# Reading a minibinder interface with DUF3846, one replacement at a time

A phenylalanine sits on a loop of a bacterial DUF3846 domain-containing protein, offering its aromatic ring to a partner. Together with a largely hydrophobic helix and a nearby loop bearing an aspartate, it forms the target site for a 94-residue minibinder. All structures and outcomes here come from computational prediction, not measurement, and real binding may differ.

Target sequence: MATLIKPDGEQLSVTPKNEIFTLEEMYDLLECSCVQIIQLHDGRIMWIDENGKLKRHFINPIATVLLEMAGGGPGDYIAGSALITDSNEID

Starting binder sequence: SLSPEARELLRQALEALKNGDPAELRRLVDEFKRNNPQEMSKKVLPGESEEELEIRERIFALLAEILIAAAAIEAGDPEQIEFSRRFLERQLAQ

The predicted pose of the binder on its target:
């Protein structure tokens, strides 16, 4: 079971249609056409819109904290939604 | 769920946001950090459960949003002010 974290602080439990998430499912959830991954400290994977900073997305404070705890650079941040998956929910 | 202290911070931050008072928002963040120094670690604490870490991550996020809201008031950004208000209200409702 994965968690979709919205910039307004909403967190939604989501499941893949068939055992693992497809790229199309991730594009729909993240409202984007290009994704990037961040490996979290605890081994989970955070998926984000690769171009989120270039769009008019709000800063996602929850996802930004997760980025910071994963060793993200000073001042770096996440804009837009973030999908948190376990390793068994992806490829 | 959030501690009573964190919930009180949220209530006070929402009031300061309603009053358009960025200095009070910053003061609240500084006060919370001073009173909870262990919670400000960017590393997993010894013996911390997964649930405890998640709560602490939420605390970091609400502190960050309070500061974003303060900057939004100073910049005169009503769209960001409203977005920050909804974020803080959502955290309080959880």
């Amino acid at each position: 079971m994965a968690t979709l974290i919205k910039p307004d602080g909403e967190q939604l439990s989501v499941t893949p249609k068939n055992e693992i998430f497809t790229l199309e499912e991730m594009y729909d959830l993240l409202e984007c056409s290009c994704v990037q991954i961040i490996q979290l400290h605890d081994g989970r994977i955070m998926w984000i819109d690769e171009n989120g900073k270039l769009k008019r997305h709000f800063i996602n404070p929850i996802a930004t904290v997760l980025l910071e705890m994963a060793g993200g650079g000073p001042g770096d941040y996440i804009a837009g939604s973030a999908l948190i998956t376990d390793s068994n929910e992806i490829d | 769920s959030l501690s009573p202290e964190a919930r009180e911070l949220l209530r006070q931050a929402l009031e300061a946001l309603k009053n358009g008072d960025p200095a009070e928002l910053r003061r609240l963040v500084d006060e919370f950090k001073r009173n909870n120094p262990q919670e400000m670690s960017k590393k997993v604490l010894p013996g911390e459960s997964e649930e405890e870490l998640e709560i602490r991550e939420r605390i970091f996020a609400l502190l960050a949003e309070i500061l974003i809201a303060a900057a939004a008031i100073e910049a005169g950004d009503p769209e960001q002010i409203e977005f920050s208000r909804r974020f803080l209200e959502r955290q309080l409702a959880q």

The binder's helix 3 lies along the target from Ile59 to Met69, while helix 4 covers target Phe58 and the stretch from Pro7 to Glu10. Each mutant is compared with the parent sequence, meaning the best design up to that point.

## E79D

Q: What happens when binder Glu79, in helix 4, shortens to aspartate?

A: The replacement is predicted to be neutral. Glutamate rests against target Phe58, whereas aspartate only grazes it, suggesting that this contact contributes little. The parent sequence stays.

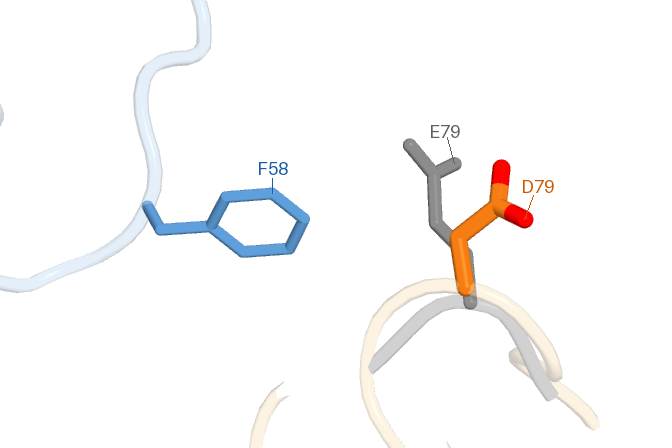
E79D beside target Phe58, with the old side chain in gray, the new one in orange and the target in blue. Dashes in these pictures mark polar contacts in a single prediction; the text counts only contacts that most of the models share.

## E79Y

Q: What about tyrosine at the same position?

A: It is expected to hurt, and Glu79 stays. An aromatic ring could in principle take over the contact with target Phe58, but the mutant has no reliably modelled binding position, leaving the cause unclear.

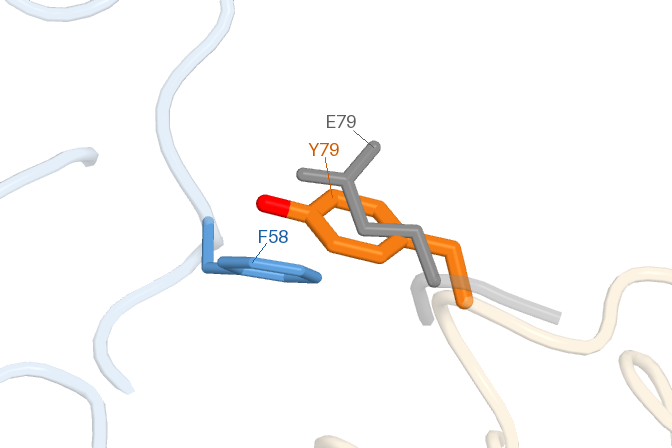
E79Y beside target Phe58.

## F87Y

Q: How does the binder respond when Phe87, in helix 4, becomes tyrosine?

A: This is a predicted loss. Phe87 nestles among target Asp8, Gly9, Pro61 and Ile62. The mutant's placement is uncertain, but the added hydroxyl may lack room or a hydrogen-bond partner there.

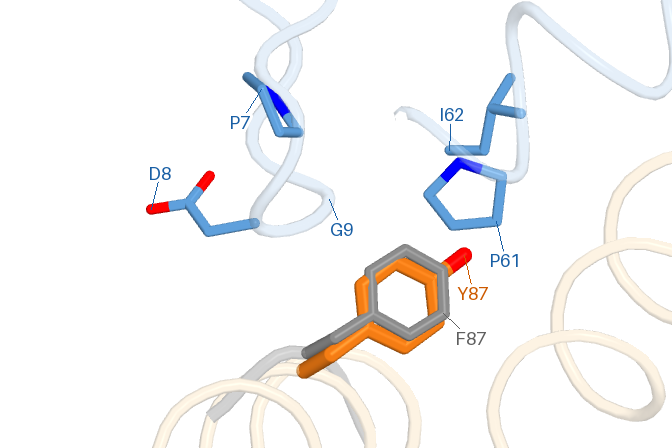
F87Y among target Pro7, Asp8, Gly9, Pro61 and Ile62.

## Q94A

Q: What does trimming the binder's C-terminal Gln94 to alanine do?

A: It is predicted to be harmless, though it is not carried forward. Glutamine only brushes target Gly9 and alanine makes no lasting contact, so there seems little to lose.

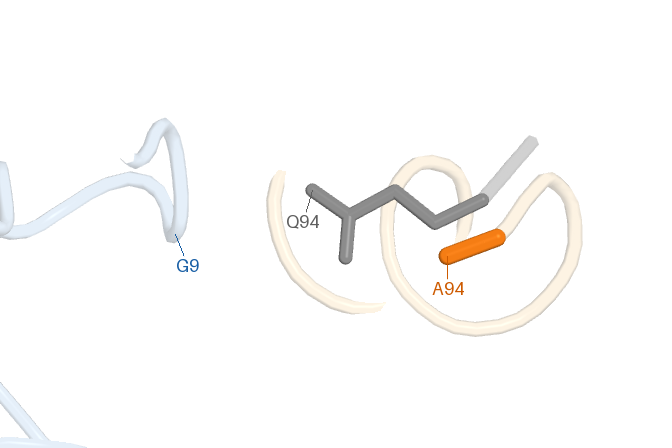
Q94A near target Gly9.

## F87E

Q: How does glutamate fare in place of binder Phe87?

A: It is predicted to be strongly deleterious, and no dependable complex emerges. Losing the ring and bringing a charge toward target Pro61 and Ile62 is probably costly. Together with F87Y, this suggests a spot that prefers a wholly nonpolar side chain.

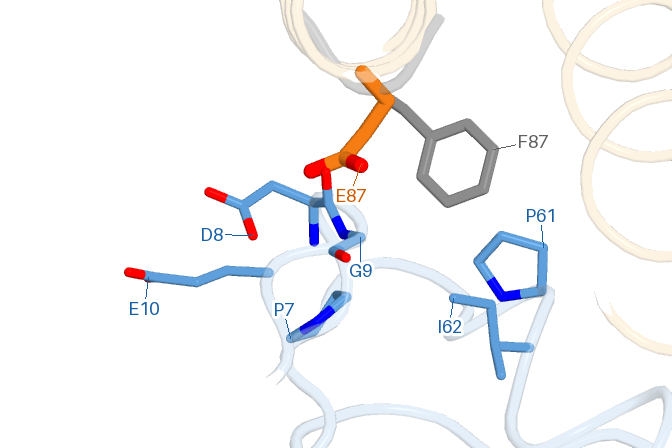
F87E laid onto the parent's pose, with target Pro7 to Glu10, Pro61 and Ile62.

## K42Y

Q: What if Lys42, in a binder loop, becomes tyrosine?

A: The result is a large predicted loss. Lysine forms a salt bridge with target Glu68, which uncharged tyrosine cannot reproduce. That is a plausible cause, although the mutant cannot be placed with confidence.

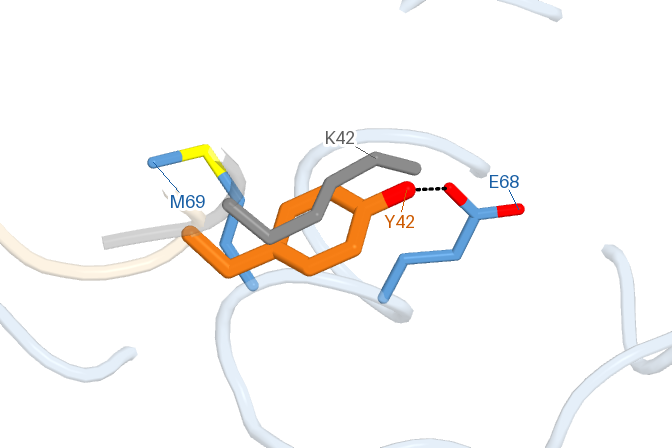
K42Y near target Glu68 and Met69.

## E65Y

Q: And tyrosine in place of binder Glu65, in helix 3?

A: This is expected to hurt badly. Glu65 lies against target Pro61, where a bulky, rigid ring may not fit. With the mutant's arrangement unresolved, crowding is only an inference.

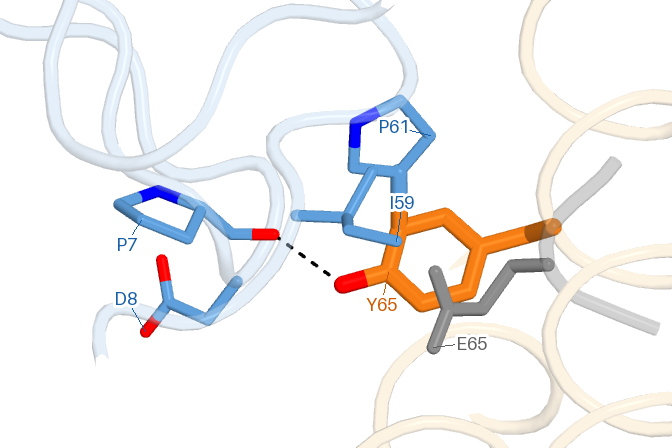
E65Y with target Pro7, Asp8, Ile59 and Pro61.

## K42W

Q: How does tryptophan do at binder position 42?

A: It is predicted to be very harmful. Tryptophan offers a broad surface but no charge to pair with target Glu68, and the prediction settles on no convincing complex.

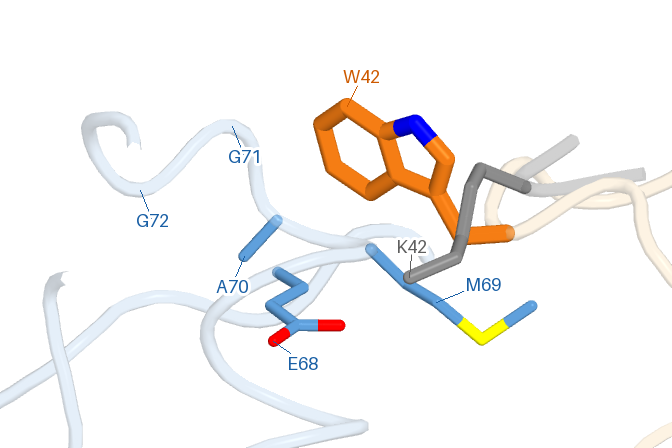
K42W laid onto the parent's pose, with target Glu68 to Gly72.

## K42F

Q: What does phenylalanine do in place of binder Lys42?

A: It too is predicted to be strongly deleterious, with no trustworthy binding geometry. All three aromatics remove the salt bridge to target Glu68, so this parent sequence may depend on that pairing, or its loop may tolerate rings poorly. Lys42 stays.

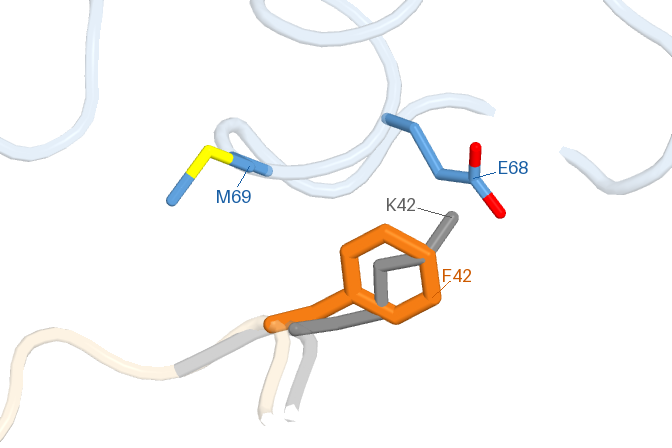
K42F near target Glu68 and Met69.

## F60Y

Q: What follows from changing binder Phe60, in helix 3, to tyrosine?

A: The replacement is expected to hurt, so the starting design remains the parent sequence. Phe60 leans on target Val65 and Met69. The tyrosine's position is uncertain, and the contacts do not explain the loss.

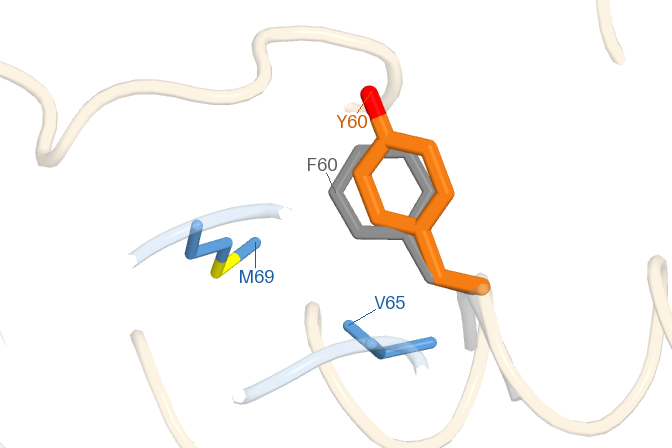
F60Y beside target Val65 and Met69.

## F83N

Q: What happens when binder Phe83, in helix 4, becomes asparagine?

A: This is a large predicted gain. Phenylalanine touches target Pro7, Asp8 and Phe58. Asparagine lets go of Pro7, keeps the others and adds a hydrogen bond to the Asp8 backbone, while binder Arg86 also comes to rest against Asp8. A small amide probably suits this polar loop better and may leave room for the arginine. F83N enters the parent sequence.

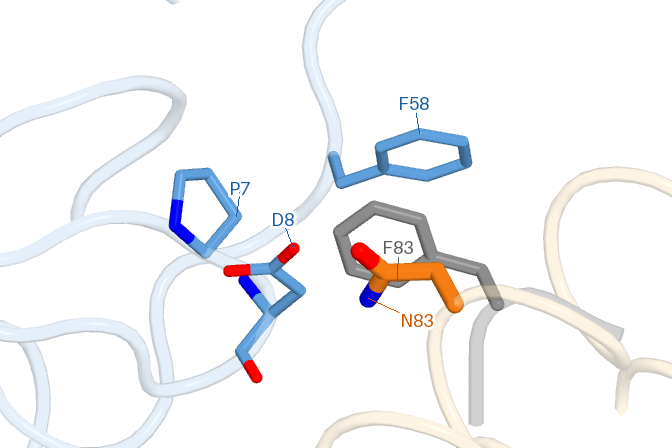
F83N with target Pro7, Asp8 and Phe58.

## A64F

Q: What if binder Ala64, in helix 3, grows into phenylalanine?

A: It is predicted to be beneficial. Alanine has no consistent contact with the target, but the ring reaches target Ile59, Pro61 and Thr64, apparently filling unused space over a mostly nonpolar surface. The parent sequence now carries A64F+F83N.

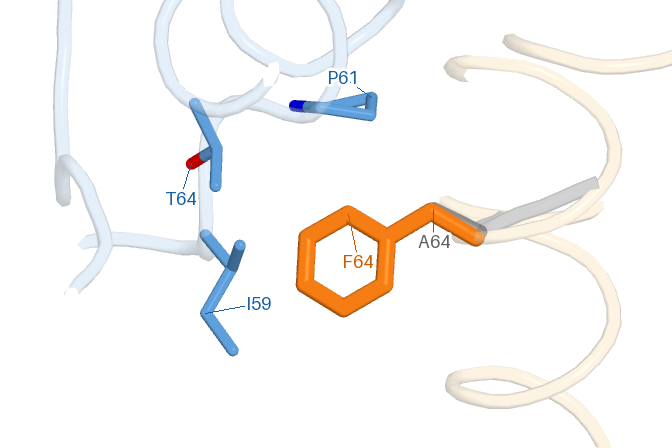
A64F with target Ile59, Pro61 and Thr64.

## N83F

Q: With Phe64 in place, how does returning binder Asn83 to phenylalanine turn out?

A: The reversal is predicted to be harmful. The ring regains target Pro7, but binder Glu65 loses touch with target Pro61, as does binder Arg86 with target Asp8. Asn83 shows no steady backbone hydrogen bond in this parent, so its advantage may lie partly in letting other residues settle. It is retained.

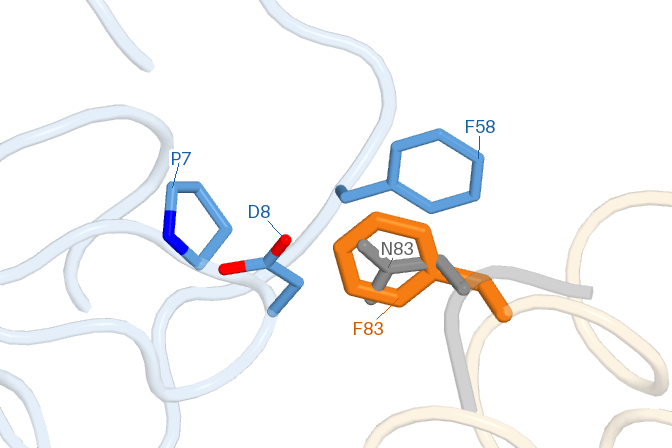
N83F with target Pro7, Asp8 and Phe58.

## R90L

Q: How does leucine compare with binder Arg90, in helix 4?

A: It is expected to hurt greatly. Both side chains lie against target Gly9 and Glu10, but only arginine forms a salt bridge with target Asp8 and a hydrogen bond to its backbone. Those polar interactions appear to be what matters, and Arg90 stays.

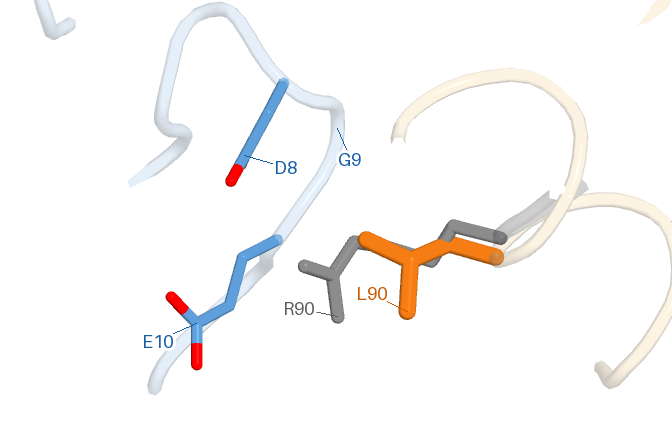
R90L with target Asp8, Gly9 and Glu10.

## E79Y, revisited

Q: What does tyrosine at binder position 79 do in the current parent sequence?

A: This time it is predicted to be neutral, and it is not adopted. Tyrosine meets target Phe58 just as glutamate does. The same replacement is a predicted loss in the starting design, so the revised interface may be more forgiving.

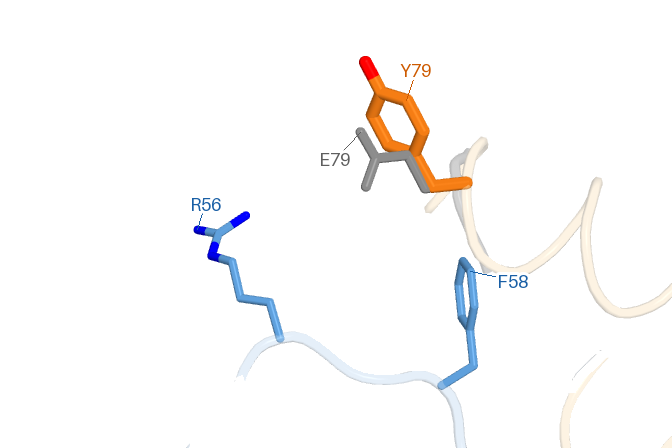
E79Y with target Arg56 and Phe58.

## F60R

Q: What comes of replacing binder Phe60 with arginine?

A: It is expected to help. In this parent, Phe60 rests on target Val65. Arginine keeps that contact and adds a salt bridge with target Glu68. Meanwhile, binder Lys42 gives up its own bridge to Glu68, and binder Leu53 leaves target Met69. Arginine's nonpolar stem and charged tip seem to match the patch in a way that neither phenylalanine nor tyrosine can. F60R joins the parent sequence.

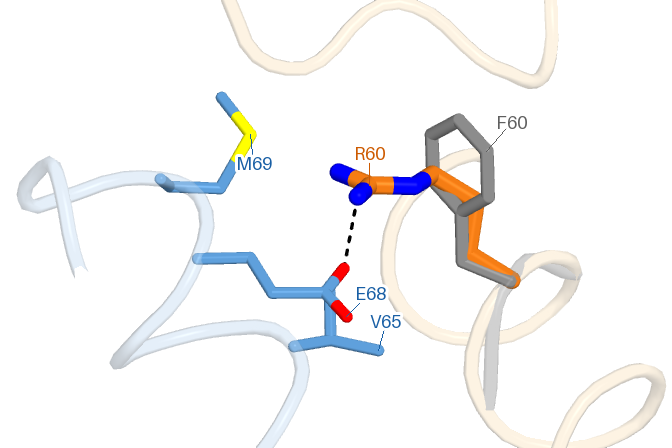
F60R with target Val65, Glu68 and Met69.

## A61R

Q: And arginine next door, in place of binder Ala61?

A: That is predicted to be strongly deleterious. Alanine's methyl group tucks against target Pro61 and Ile62, where a long, charged side chain probably has no room. The mutant yields no credible complex, and Ala61 stays.

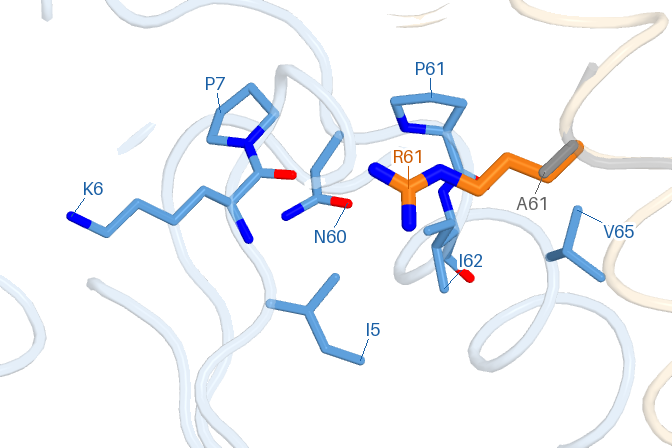
A61R laid onto the parent's pose, with nearby target residues including Pro7, Pro61, Ile62 and Val65.

## L53F

Q: What if binder Leu53, in helix 3, becomes phenylalanine?

A: The outcome is a predicted loss, so leucine remains. Leu53 now sits against target His41, whereas the ring meets target Met69 instead. Binder Asn83 also gains a hydrogen bond to the backbone of target Pro7. These contacts do not readily account for the result.

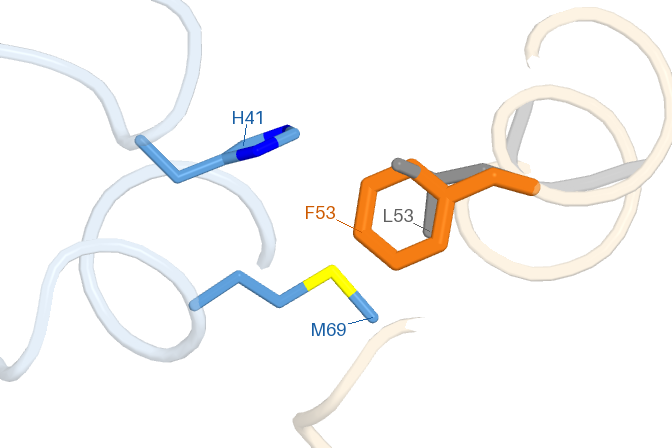
L53F with target His41 and Met69.

## Q91N

Q: What does shortening binder Gln91, in helix 4, to asparagine do?

A: It is predicted to be deleterious and is not kept. Glutamine just skims target Gly9, and asparagine makes no persistent contact. So faint a contact explains little, though asparagine's lower tendency to form helices may contribute.

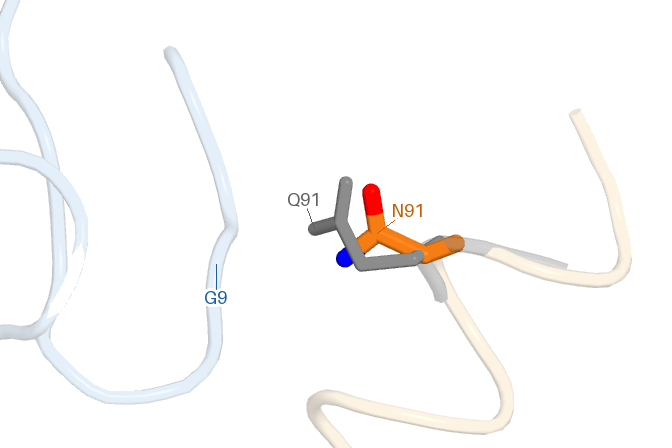
Q91N near target Gly9.

## The resulting design and what the target wants

The best design overall is F60R+A64F+F83N, a large predicted gain over the start, with a confidently modelled interface.

Final binder sequence: SLSPEARELLRQALEALKNGDPAELRRLVDEFKRNNPQEMSKKVLPGESEEELEIRERIRALLFEILIAAAAIEAGDPEQIENSRRFLERQLAQ

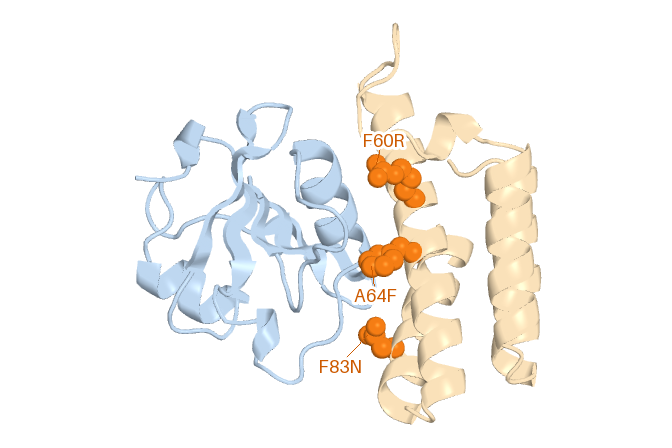
The final complex, with the target in pale blue, the binder in pale orange and the side chains of F60R+A64F+F83N as orange spheres.

At the centre of the site, the predictions favor nonpolar side chains sized to the space around target Ile59, Pro61 and Ile62: phenylalanine at binder positions 64 and 87, and a small alanine at 61. Binder Glu57, Glu65, Ile68 and Gln80 supply surrounding contacts, although of these only Glu65 is tested.

At the acidic edges, they favor polar and positive partners. Target Asp8 pairs with binder Arg86 and Arg90, with compact Asn83 alongside. Target Glu68 takes a positive charge, from binder Lys42 at the start and Arg60 in the final design.

The predictions argue against polar groups at binder position 87, arginine at 61, leucine at 90, asparagine at 91, tyrosine at 60 or 65, and the aromatic rings tried at 42, 53 and 83. Positions 79 and 94 show some tolerance but no gain. Added bulk is expected to help where it fills an empty space, as at 64, and often to hurt where the existing side chain already meets the target.